Design review of a minibinder against a RelE family toxin

The target is a bacterial RelE family protein, the toxin component of a toxin-antitoxin system.

Target sequence: MNYEVRLTSEAVKTLDRMDSKPEKHTCSRLHELSDDPLDPRLSKPLTDMEGLRSSRVGGWRILYTIDNSANAVIVLAVRPRGQAYRYLG

The starting design is a 68-residue minibinder with three helices: QLSEKERAEIVDKAVEEIIKEFFEGKISAQEAAKRIIKVTEEAKKGSGYKFPYDLENRINARRIKELQ

Modelled complex:
């Protein structure tokens, strides 16, 4: 399958702050997710946040959901590993 | 009369509010996705707003820069 990956403004800002090498790895992972966003080798569902999946790339996590009606992978955030998912207040 | 940049900023703020509500637990990931898609699709219909959140556009921009 091939999904359109849509990056939120927050995700784009995070990618812009990364060094070139982790950014390339993150974009490569996003491309893999566009082909199979449910692949358990690439990501896992987060049981306490229904509909959200997390994919680990080095020191970062891609937090995304899938909208099958729009055939899209919606990236809600890209966060450092170890950061809480629900609220950062 | 709003410029393309000003329209993009309005869309960005709307998306940020949706994500905030999601992380605060007020809406589901599916509802957040639905709202984000709606806001960004409406912006596309207007004045030729290009979707800055598209992975292909970001990858292509980097490839062009690397070739120069």
């Amino acid at each position: 399958m091939n999904y359109e990956v849509r990056l939120t403004s927050e995700a784009v800002k995070t990618l812009d702050r990364m060094d070139s090498k982790p950014e390339k790895h993150t974009c490569s992972r996003l491309h893999e997710l566009s082909d199979d966003p449910l692949d358990p080798r690439l990501s896992k569902p987060l049981t306490d946040m229904e509909g959200l999946r997390s994919s680990r790339v080095g020191g970062w996590r891609i937090l995304y959901t899938i909208d099958n009606s729009a055939n899209a992978v919606i990236v809600l955030a890209v966060r450092p590993r170890g950061q809480a998912y629900r609220y950062l207040g | 009369q709003l410029s393309e940049k000003e329209r993009a900023e309005i869309v960005d703020k709307a998306v940020e509010e949706i994500i905030k509500e999601f992380f605060e637990g007020k809406i589901s990931a599916q509802e957040a996705a639905k709202r984000i898609i709606k806001v960004t699709e409406e912006a596309k219909k207007g004045s030729g707003y290009k979707f800055p959140y598209d992975l292909e556009n970001r990858i292509n921009a980097r490839r062009i820069k690397e070739l120069q």

The site spans a sheet and neighbouring helices of the target. On the sheet side, Leu63, Ile74, Leu76 and Ala77 join the loop residues Met49 and Leu52 in a largely nonpolar surface, which binder helices 1 and 2 cover. Binder helix 3 lies against a more mixed surface, where the target's Leu15, Cys27 and Leu30 sit among the charged Asp16, Glu23 and Lys24. The target segment from Val5 to Thr8 runs between the two.

All structures and binding effects described here are computed, and none has been measured. Each mutant is made from the best design so far, called the incumbent, and compared with it. Edits always refer to binder positions.

Against the target, the p.Ala29Tyr mutant is predicted to perform worse than the incumbent, here the starting design. Ala29, on helix 2, rests against the target's Gly51 and Thr65. With tyrosine the complex cannot be placed reliably, so there are no new contacts to read. A spot where a methyl group lies against a glycine probably has little room for an aromatic ring, and Ala29 stays.

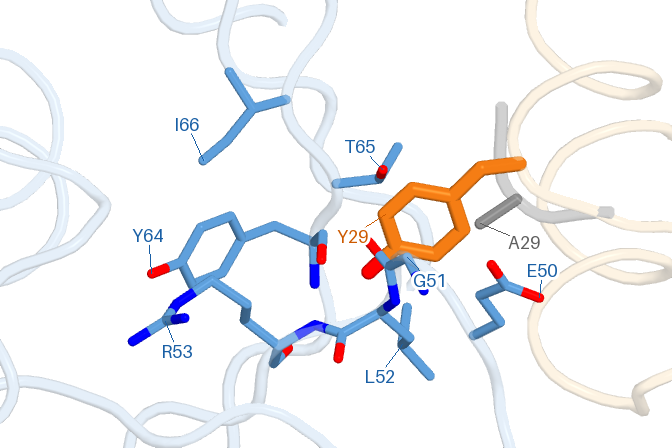
The p.Ala29Tyr mutant is laid onto the incumbent's pose near target Gly51, Leu52 and Thr65, with the old side chain gray, the new one orange and target residues blue. Dashes in these pictures mark polar contacts in a single prediction; some don't hold up in repeat predictions, and the text doesn't count them.

In this binder, p.Phe22Trp is predicted to reduce binding. Phe22, on helix 1, nestles among the target's Met49, Leu52 and Leu76, a hydrophobic cluster well suited to a phenyl ring. The mutant has no dependable bound structure. Tryptophan is also aromatic, so the likely difficulty is the size and shape of its double ring. The edit is dropped.

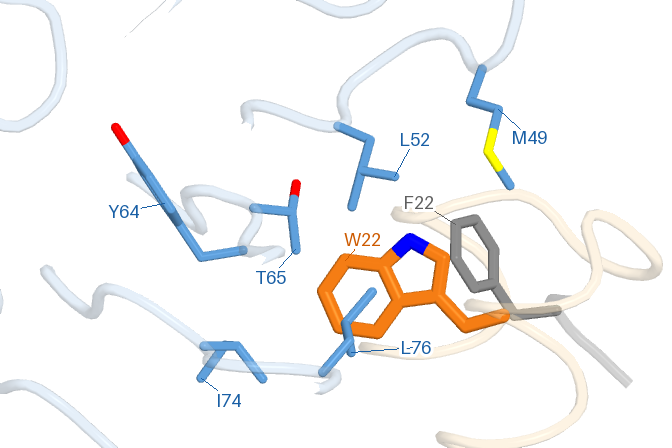
The p.Phe22Trp mutant is overlaid on the incumbent's pose beside target Met49, Leu52 and Leu76.

After p.Ile19Val, the binder is expected to hold the target more tightly than the incumbent does. This helix 1 position touches target Thr8 both before and after losing a methyl group. Elsewhere, binder Phe23 loses contact with target Tyr85, and binder Phe51 with target Arg6. The contacts do not explain the gain, although a smaller side chain may let the helix settle more comfortably. This mutant becomes the incumbent.

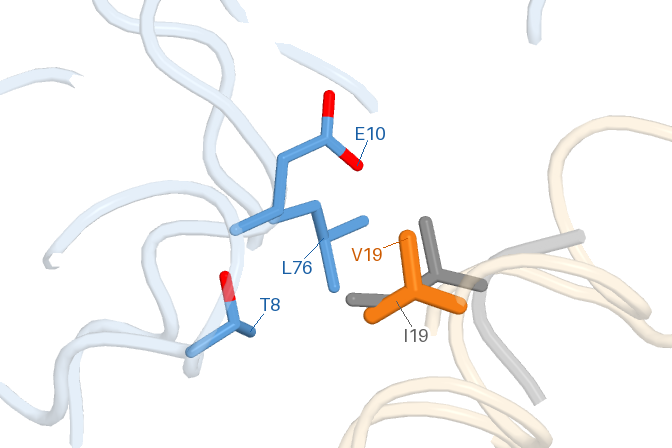
The p.Ile19Val edit is shown with target Thr8, Glu10 and Leu76.

The p.Val15Ala mutant performs worse than the incumbent in the prediction. Val15 lies one helical turn from Val19 and also leans on target Thr8. Alanine makes no lasting contact with the target, and binder Ala29 loses its contact with target Thr65 as well. A lone methyl group appears too short to support helix 1 here, so Val15 is kept.

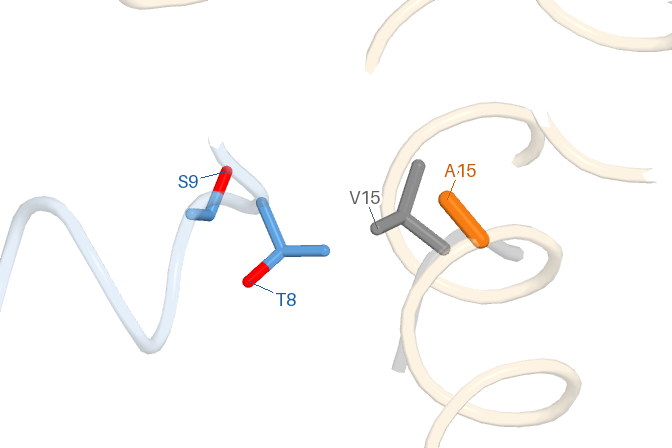
The p.Val15Ala edit appears next to target Thr8 and Ser9.

The edit p.Phe23Gln sharply reduces predicted binding. In the incumbent, Phe23 of helix 1 covers the target's Leu63 and Ala77. The glutamine mutant cannot be positioned with confidence, but a flexible polar amide is plausibly a poor replacement for a broad ring over those nonpolar side chains. The incumbent stands.

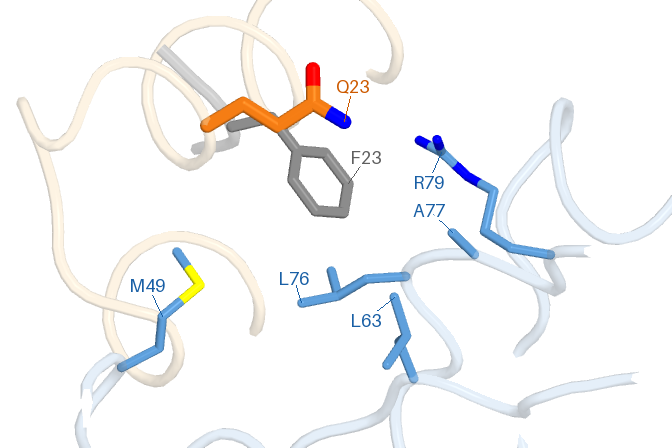
The p.Phe23Gln edit is shown among target Met49, Leu63, Leu76, Ala77 and Arg79.

After p.Thr40Leu, the modelled hold on the target is far looser than the incumbent's. Thr40, on helix 2, forms a hydrogen bond with target Arg6. Leucine has no hydroxyl to offer and takes up more space. Either change could be responsible, and without a trustworthy structure of the mutant complex they cannot be separated. Thr40 remains.

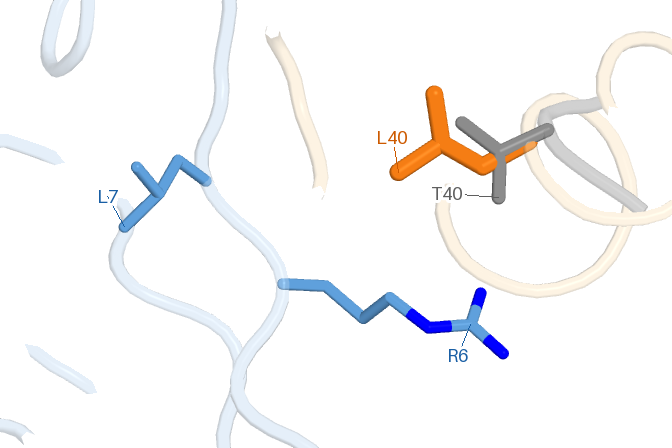
The p.Thr40Leu edit is drawn beside target Arg6 and Leu7.

Against the target, p.Leu55Gln is computed to perform worse than the incumbent. Leu55, on helix 3, makes a main-chain hydrogen bond with the backbone of target Val5, while its side chain fits against target Val5, Leu30, Cys27 and His31. How the mutant sits is uncertain. Glutamine could in principle keep the backbone bond, so the likelier cost is a polar group in a mostly hydrophobic patch. Leu55 is retained.

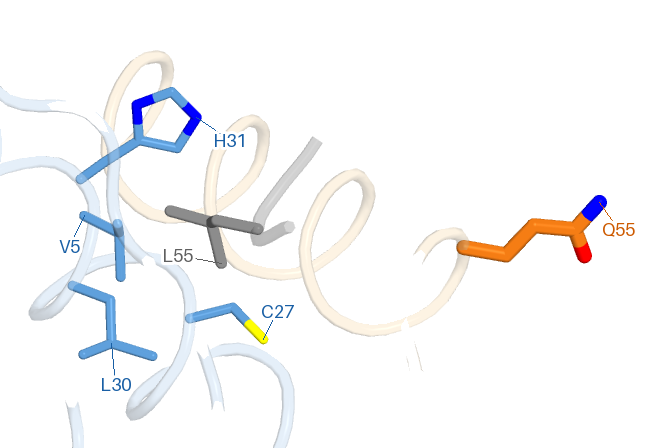
The p.Leu55Gln mutant is placed on the incumbent's pose with target Val5, Cys27, Leu30 and His31.

In this binder, p.Lys34Arg leaves predicted binding about the same. Lys34, on helix 2, only grazes target Asp67, and arginine does likewise, carrying the same positive charge without forming a salt bridge. Binder Tyr53 picks up a contact with target Val12, but to no evident benefit. The edit is not carried forward.

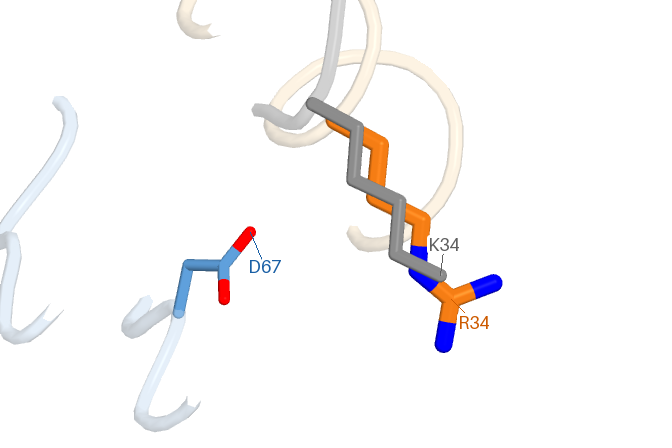
The p.Lys34Arg edit is shown with target Asp67.

After p.Ile36Gln, the binder is predicted to hold on far more loosely than the incumbent does. Ile36, on helix 2, meets target Ile74, pairing two branched hydrocarbon side chains. No reliable bound arrangement emerges for the mutant. Burying an amide costs it its hydrogen bonds to water, and an isoleucine side chain offers none in return, which may account for the loss. Ile36 stays.

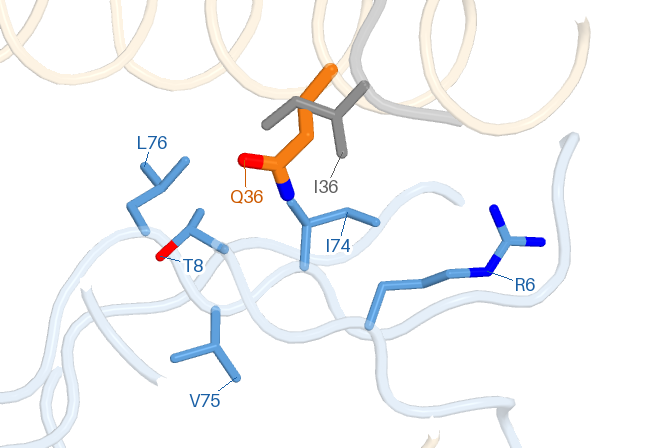
The p.Ile36Gln edit appears with target Arg6, Thr8, Ile74 and Leu76.

The p.Phe22Ile mutant is expected to perform worse than the incumbent. Isoleucine is hydrophobic, but it is shorter than the ring that reaches target Met49, Leu52 and Leu76, and it branches close to the backbone. The mutant's own contacts cannot be established. Together with the tryptophan result, this suggests that the cluster selects for phenylalanine's shape as well as its nonpolar character. Phe22 is kept.

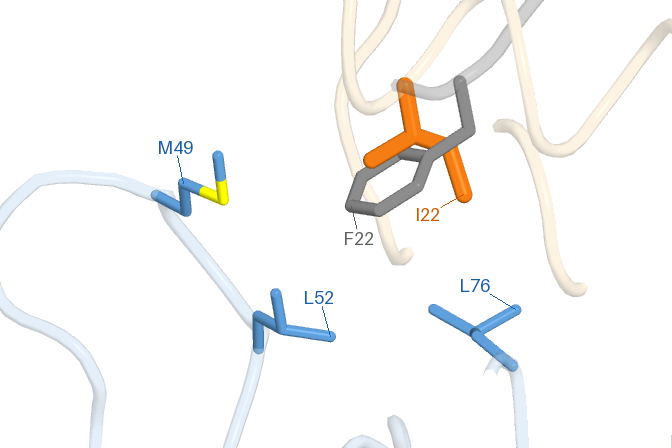
The p.Phe22Ile edit is drawn with target Met49, Leu52 and Leu76.

The edit p.Phe23Leu reduces computed binding. Where phenylalanine lies against target Leu63 and Ala77, leucine only brushes target Ala77, Arg79 and Leu88. The setback is smaller than with glutamine, which suggests that hydrophobicity supplies part of what this position needs and that the ring's reach and breadth matter too. The incumbent is unchanged.

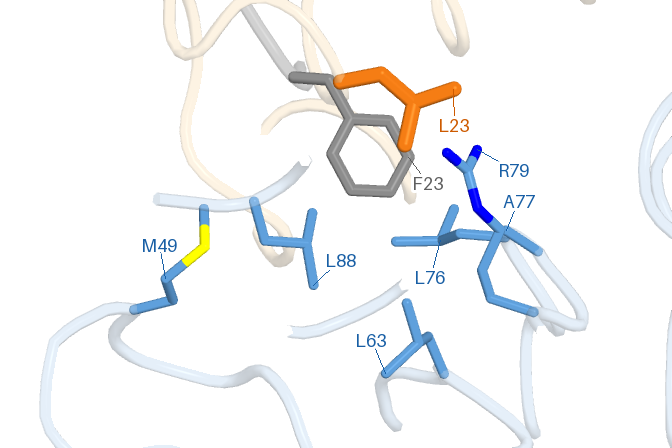
The p.Phe23Leu edit is shown near target Leu63, Ala77, Arg79 and Leu88.

After p.Arg58Tyr, the binder is predicted to grip the target more tightly than the incumbent does. Arg58, on helix 3, lies along target Leu7 and Leu15, donates a hydrogen bond to the Leu15 backbone and forms salt bridges with target Asp16 and Glu23. Tyrosine keeps both leucine contacts and extends the packing to target Val12, Glu23 and Cys27. It gives up the backbone bond and replaces the salt bridges with hydrogen bonds to the same acids.

This part of the target has a nonpolar floor and an acidic rim, and a ring tipped with a hydroxyl can serve both. The fuller packing apparently outweighs the lost charge pairing. The mutant becomes the incumbent, carrying Val19 and Tyr58.

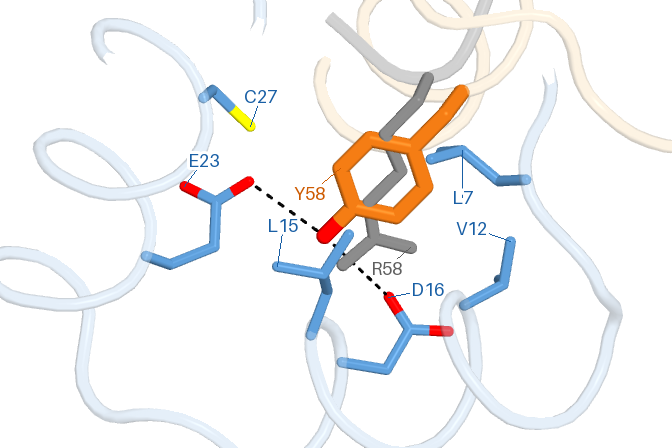
The p.Arg58Tyr edit is shown among target Leu7, Val12, Leu15, Asp16, Glu23 and Cys27.

Against the target, the p.Ile59Lys mutant is modelled as performing worse than the incumbent. Ile59, on helix 3, rests on target Cys27. Lysine instead lies against target His31 and forms a hydrogen bond with it. That bond has to compete with water and seems not to repay the lost nonpolar contact, so Ile59 remains.

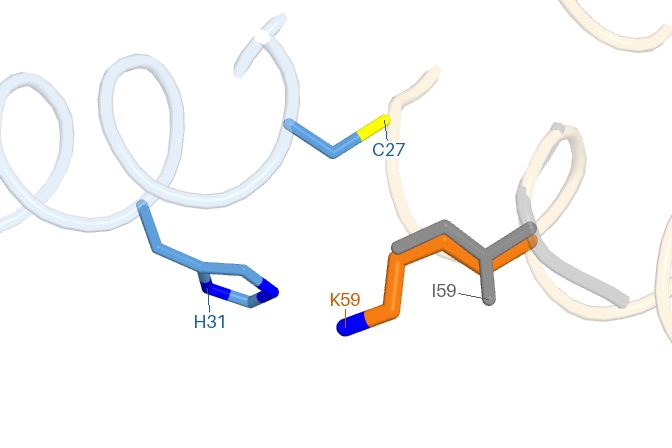
The p.Ile59Lys edit appears beside target Cys27 and His31.

In this binder, p.Phe23Ala is predicted to reduce binding greatly. In the present incumbent, Phe23 reaches target Met49, Leu63, Leu76 and Leu88. Alanine keeps only the Leu88 contact, and binder Ala29 also comes away from target Gly51. Removing the ring probably leaves the hydrophobic surface uncovered, consistent with the milder loss for the intermediate-sized leucine. The edit is dropped.

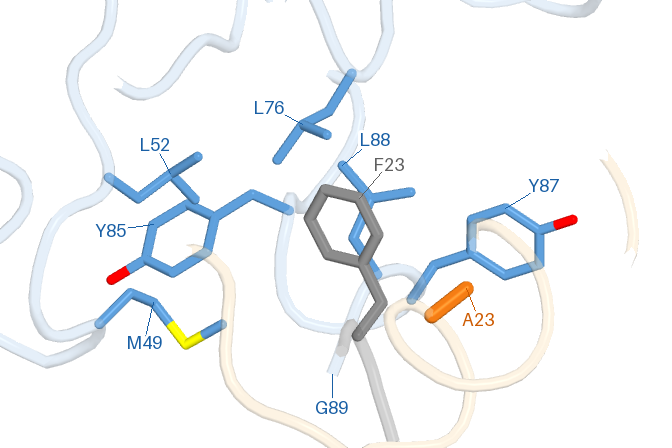
The p.Phe23Ala edit is drawn with target Met49, Leu52, Leu76 and Leu88.

After p.Glu24His, the expected hold on the target is about as tight as the incumbent's. Glu24, on helix 1, has no consistent partner on the target, whereas histidine lies against target Tyr87. This added contact seems too peripheral to matter much, and the incumbent keeps Glu24.

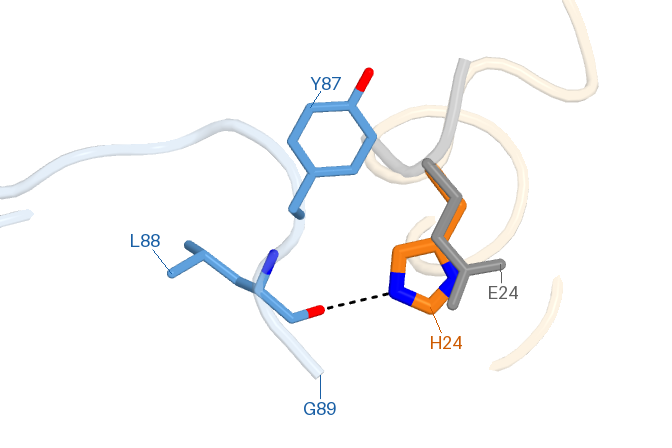
The p.Glu24His edit is shown next to target Tyr87, Leu88 and Gly89.

The p.Tyr58Asn mutant is predicted to perform far worse than the incumbent. Tyrosine's broad packing and its hydrogen bonds to target Asp16 and Glu23 give way to a glancing contact with target Leu7. Asparagine can form hydrogen bonds, but it appears too short to reach the acids or cover the nonpolar floor. On helix 1, binder Glu16 also loses its salt bridge with target Lys13 and ends up near the similarly charged target Glu10. Tyr58 stays.

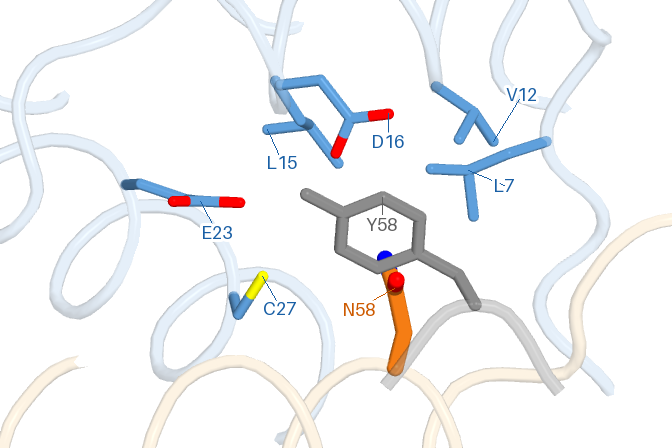
The p.Tyr58Asn edit appears with target Leu7, Val12, Leu15, Asp16, Glu23 and Cys27.

The edit p.Ala33Gly boosts predicted binding. Ala33, on helix 2, sits against target Ile74, while glycine only skims Ile74 and nearby Thr65. Binder Ala29 exchanges its contact with target Thr65 for one with target Leu52, and binder Phe23 loses target Leu76. Glycine usually destabilizes a helix, and these contacts give no clear reason for the gain. One possibility is that removing the methyl lets helix 2 seat better against the sheet. Gly33 joins Val19 and Tyr58 in the new incumbent.

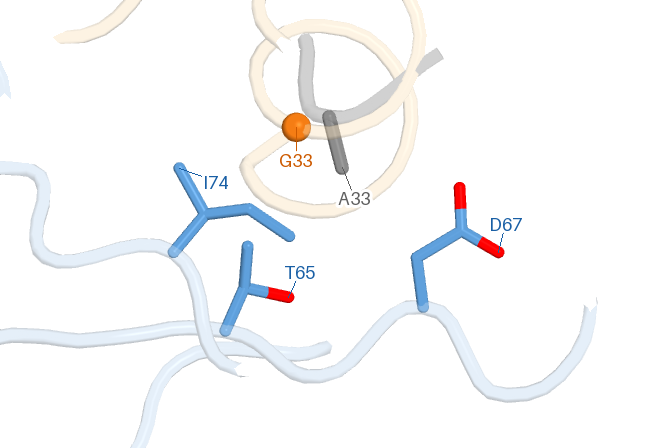
The p.Ala33Gly edit is shown with target Thr65, Asp67 and Ile74.

After p.Gly33Lys, the binder is computed to hold on far more loosely than the incumbent does. Glycine lies lightly against target Thr65 and Ile74, and the lysine mutant yields no credible placement. Although target Asp67 offers an opposite charge nearby, there is probably no room for a long side chain. The order of glycine, then alanine, then lysine fits a tight space, and Gly33 is retained.

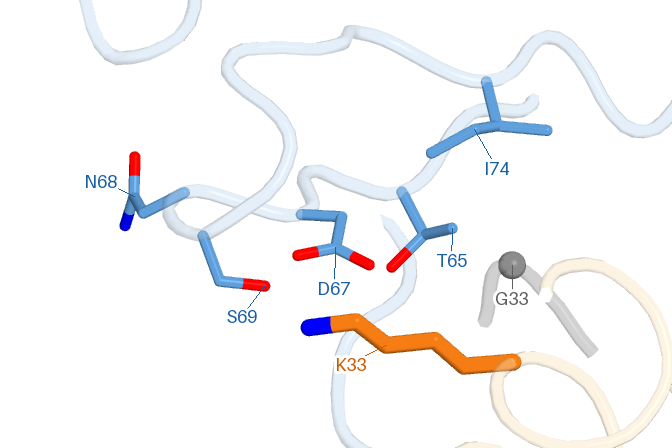
The p.Gly33Lys mutant is superimposed on the incumbent's pose near target Thr65, Asp67 and Ile74.

Against the target, the p.Tyr58Leu mutant is predicted to perform far worse than the incumbent. Leucine still contacts target Leu7 and Val12, but it loses Leu15 and Cys27 along with the hydrogen bonds to Asp16 and Glu23. Binder Glu16, Glu56 and Ile59 also lose their respective contacts with target Lys13, His31 and Cys27, and a new salt bridge from binder Arg62 to target Glu23 does not compensate. Read alongside arginine and asparagine, this suggests that the position needs both nonpolar bulk and a polar tip that reaches the rim. The edit is not kept.

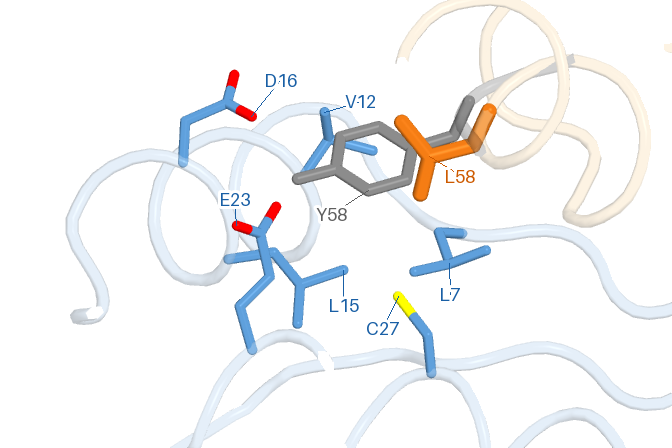
The p.Tyr58Leu edit is drawn among target Leu7, Val12, Leu15, Asp16, Glu23 and Cys27.

The best design overall is p.Ile19Val/p.Ala33Gly/p.Arg58Tyr. It is predicted to bind far better than the starting design, and its interface is modelled with confidence.

Final sequence: QLSEKERAEIVDKAVEEIVKEFFEGKISAQEAGKRIIKVTEEAKKGSGYKFPYDLENYINARRIKELQ

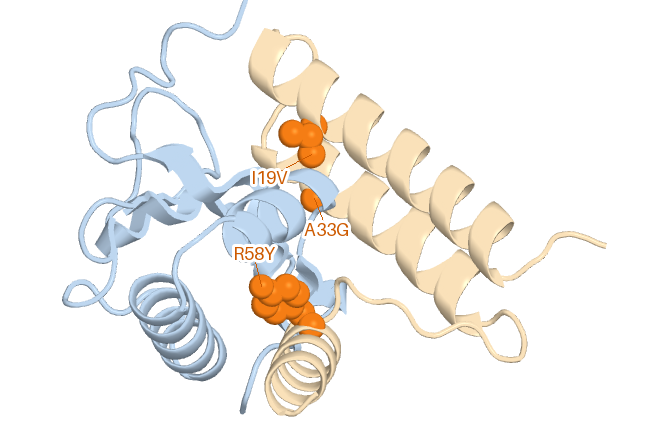
The whole final complex is shown with the target in pale blue, the binder in pale orange and the changes of p.Ile19Val/p.Ala33Gly/p.Arg58Tyr as orange spheres.

On the sheet side of this target, the predictions favor closely fitted nonpolar side chains. Binder Phe22 covers target Met49, Leu52 and Leu76, binder Phe23 covers target Leu63 and Ala77, and binder Ile36 meets target Ile74. Where helix 2 passes close to the target, small residues are preferred, with alanine at binder position 29 and glycine at 33. Valines at binder positions 15 and 19 suit target Thr8, and binder Thr40 provides a compact hydrogen-bonding partner for target Arg6.

On the helical side, the predictions favor tyrosine at binder position 58, with its ring on the nonpolar floor and its hydroxyl reaching target Asp16 and Glu23. Hydrophobic Leu55 and Ile59 of the binder extend that packing over target Val5, Cys27 and Leu30. The final model also has backbone hydrogen bonds from binder Tyr53 and Leu55 to target Leu7 and Val5, and salt bridges from binder Glu16, Glu41, Arg62 and Arg63, though no mutant isolates their worth.

The predictions argue against bulk at binder positions 29 and 33, leucine at 40, polar replacements at 23, 36, 55 and 59, and smaller side chains at 15, 23 and 58. At position 22, both a larger ring and a branched aliphatic side chain fall short of phenylalanine. The peripheral edits tried at 24 and 34 make little predicted difference, so the advantage appears to lie in matching size and chemistry where the two proteins already meet.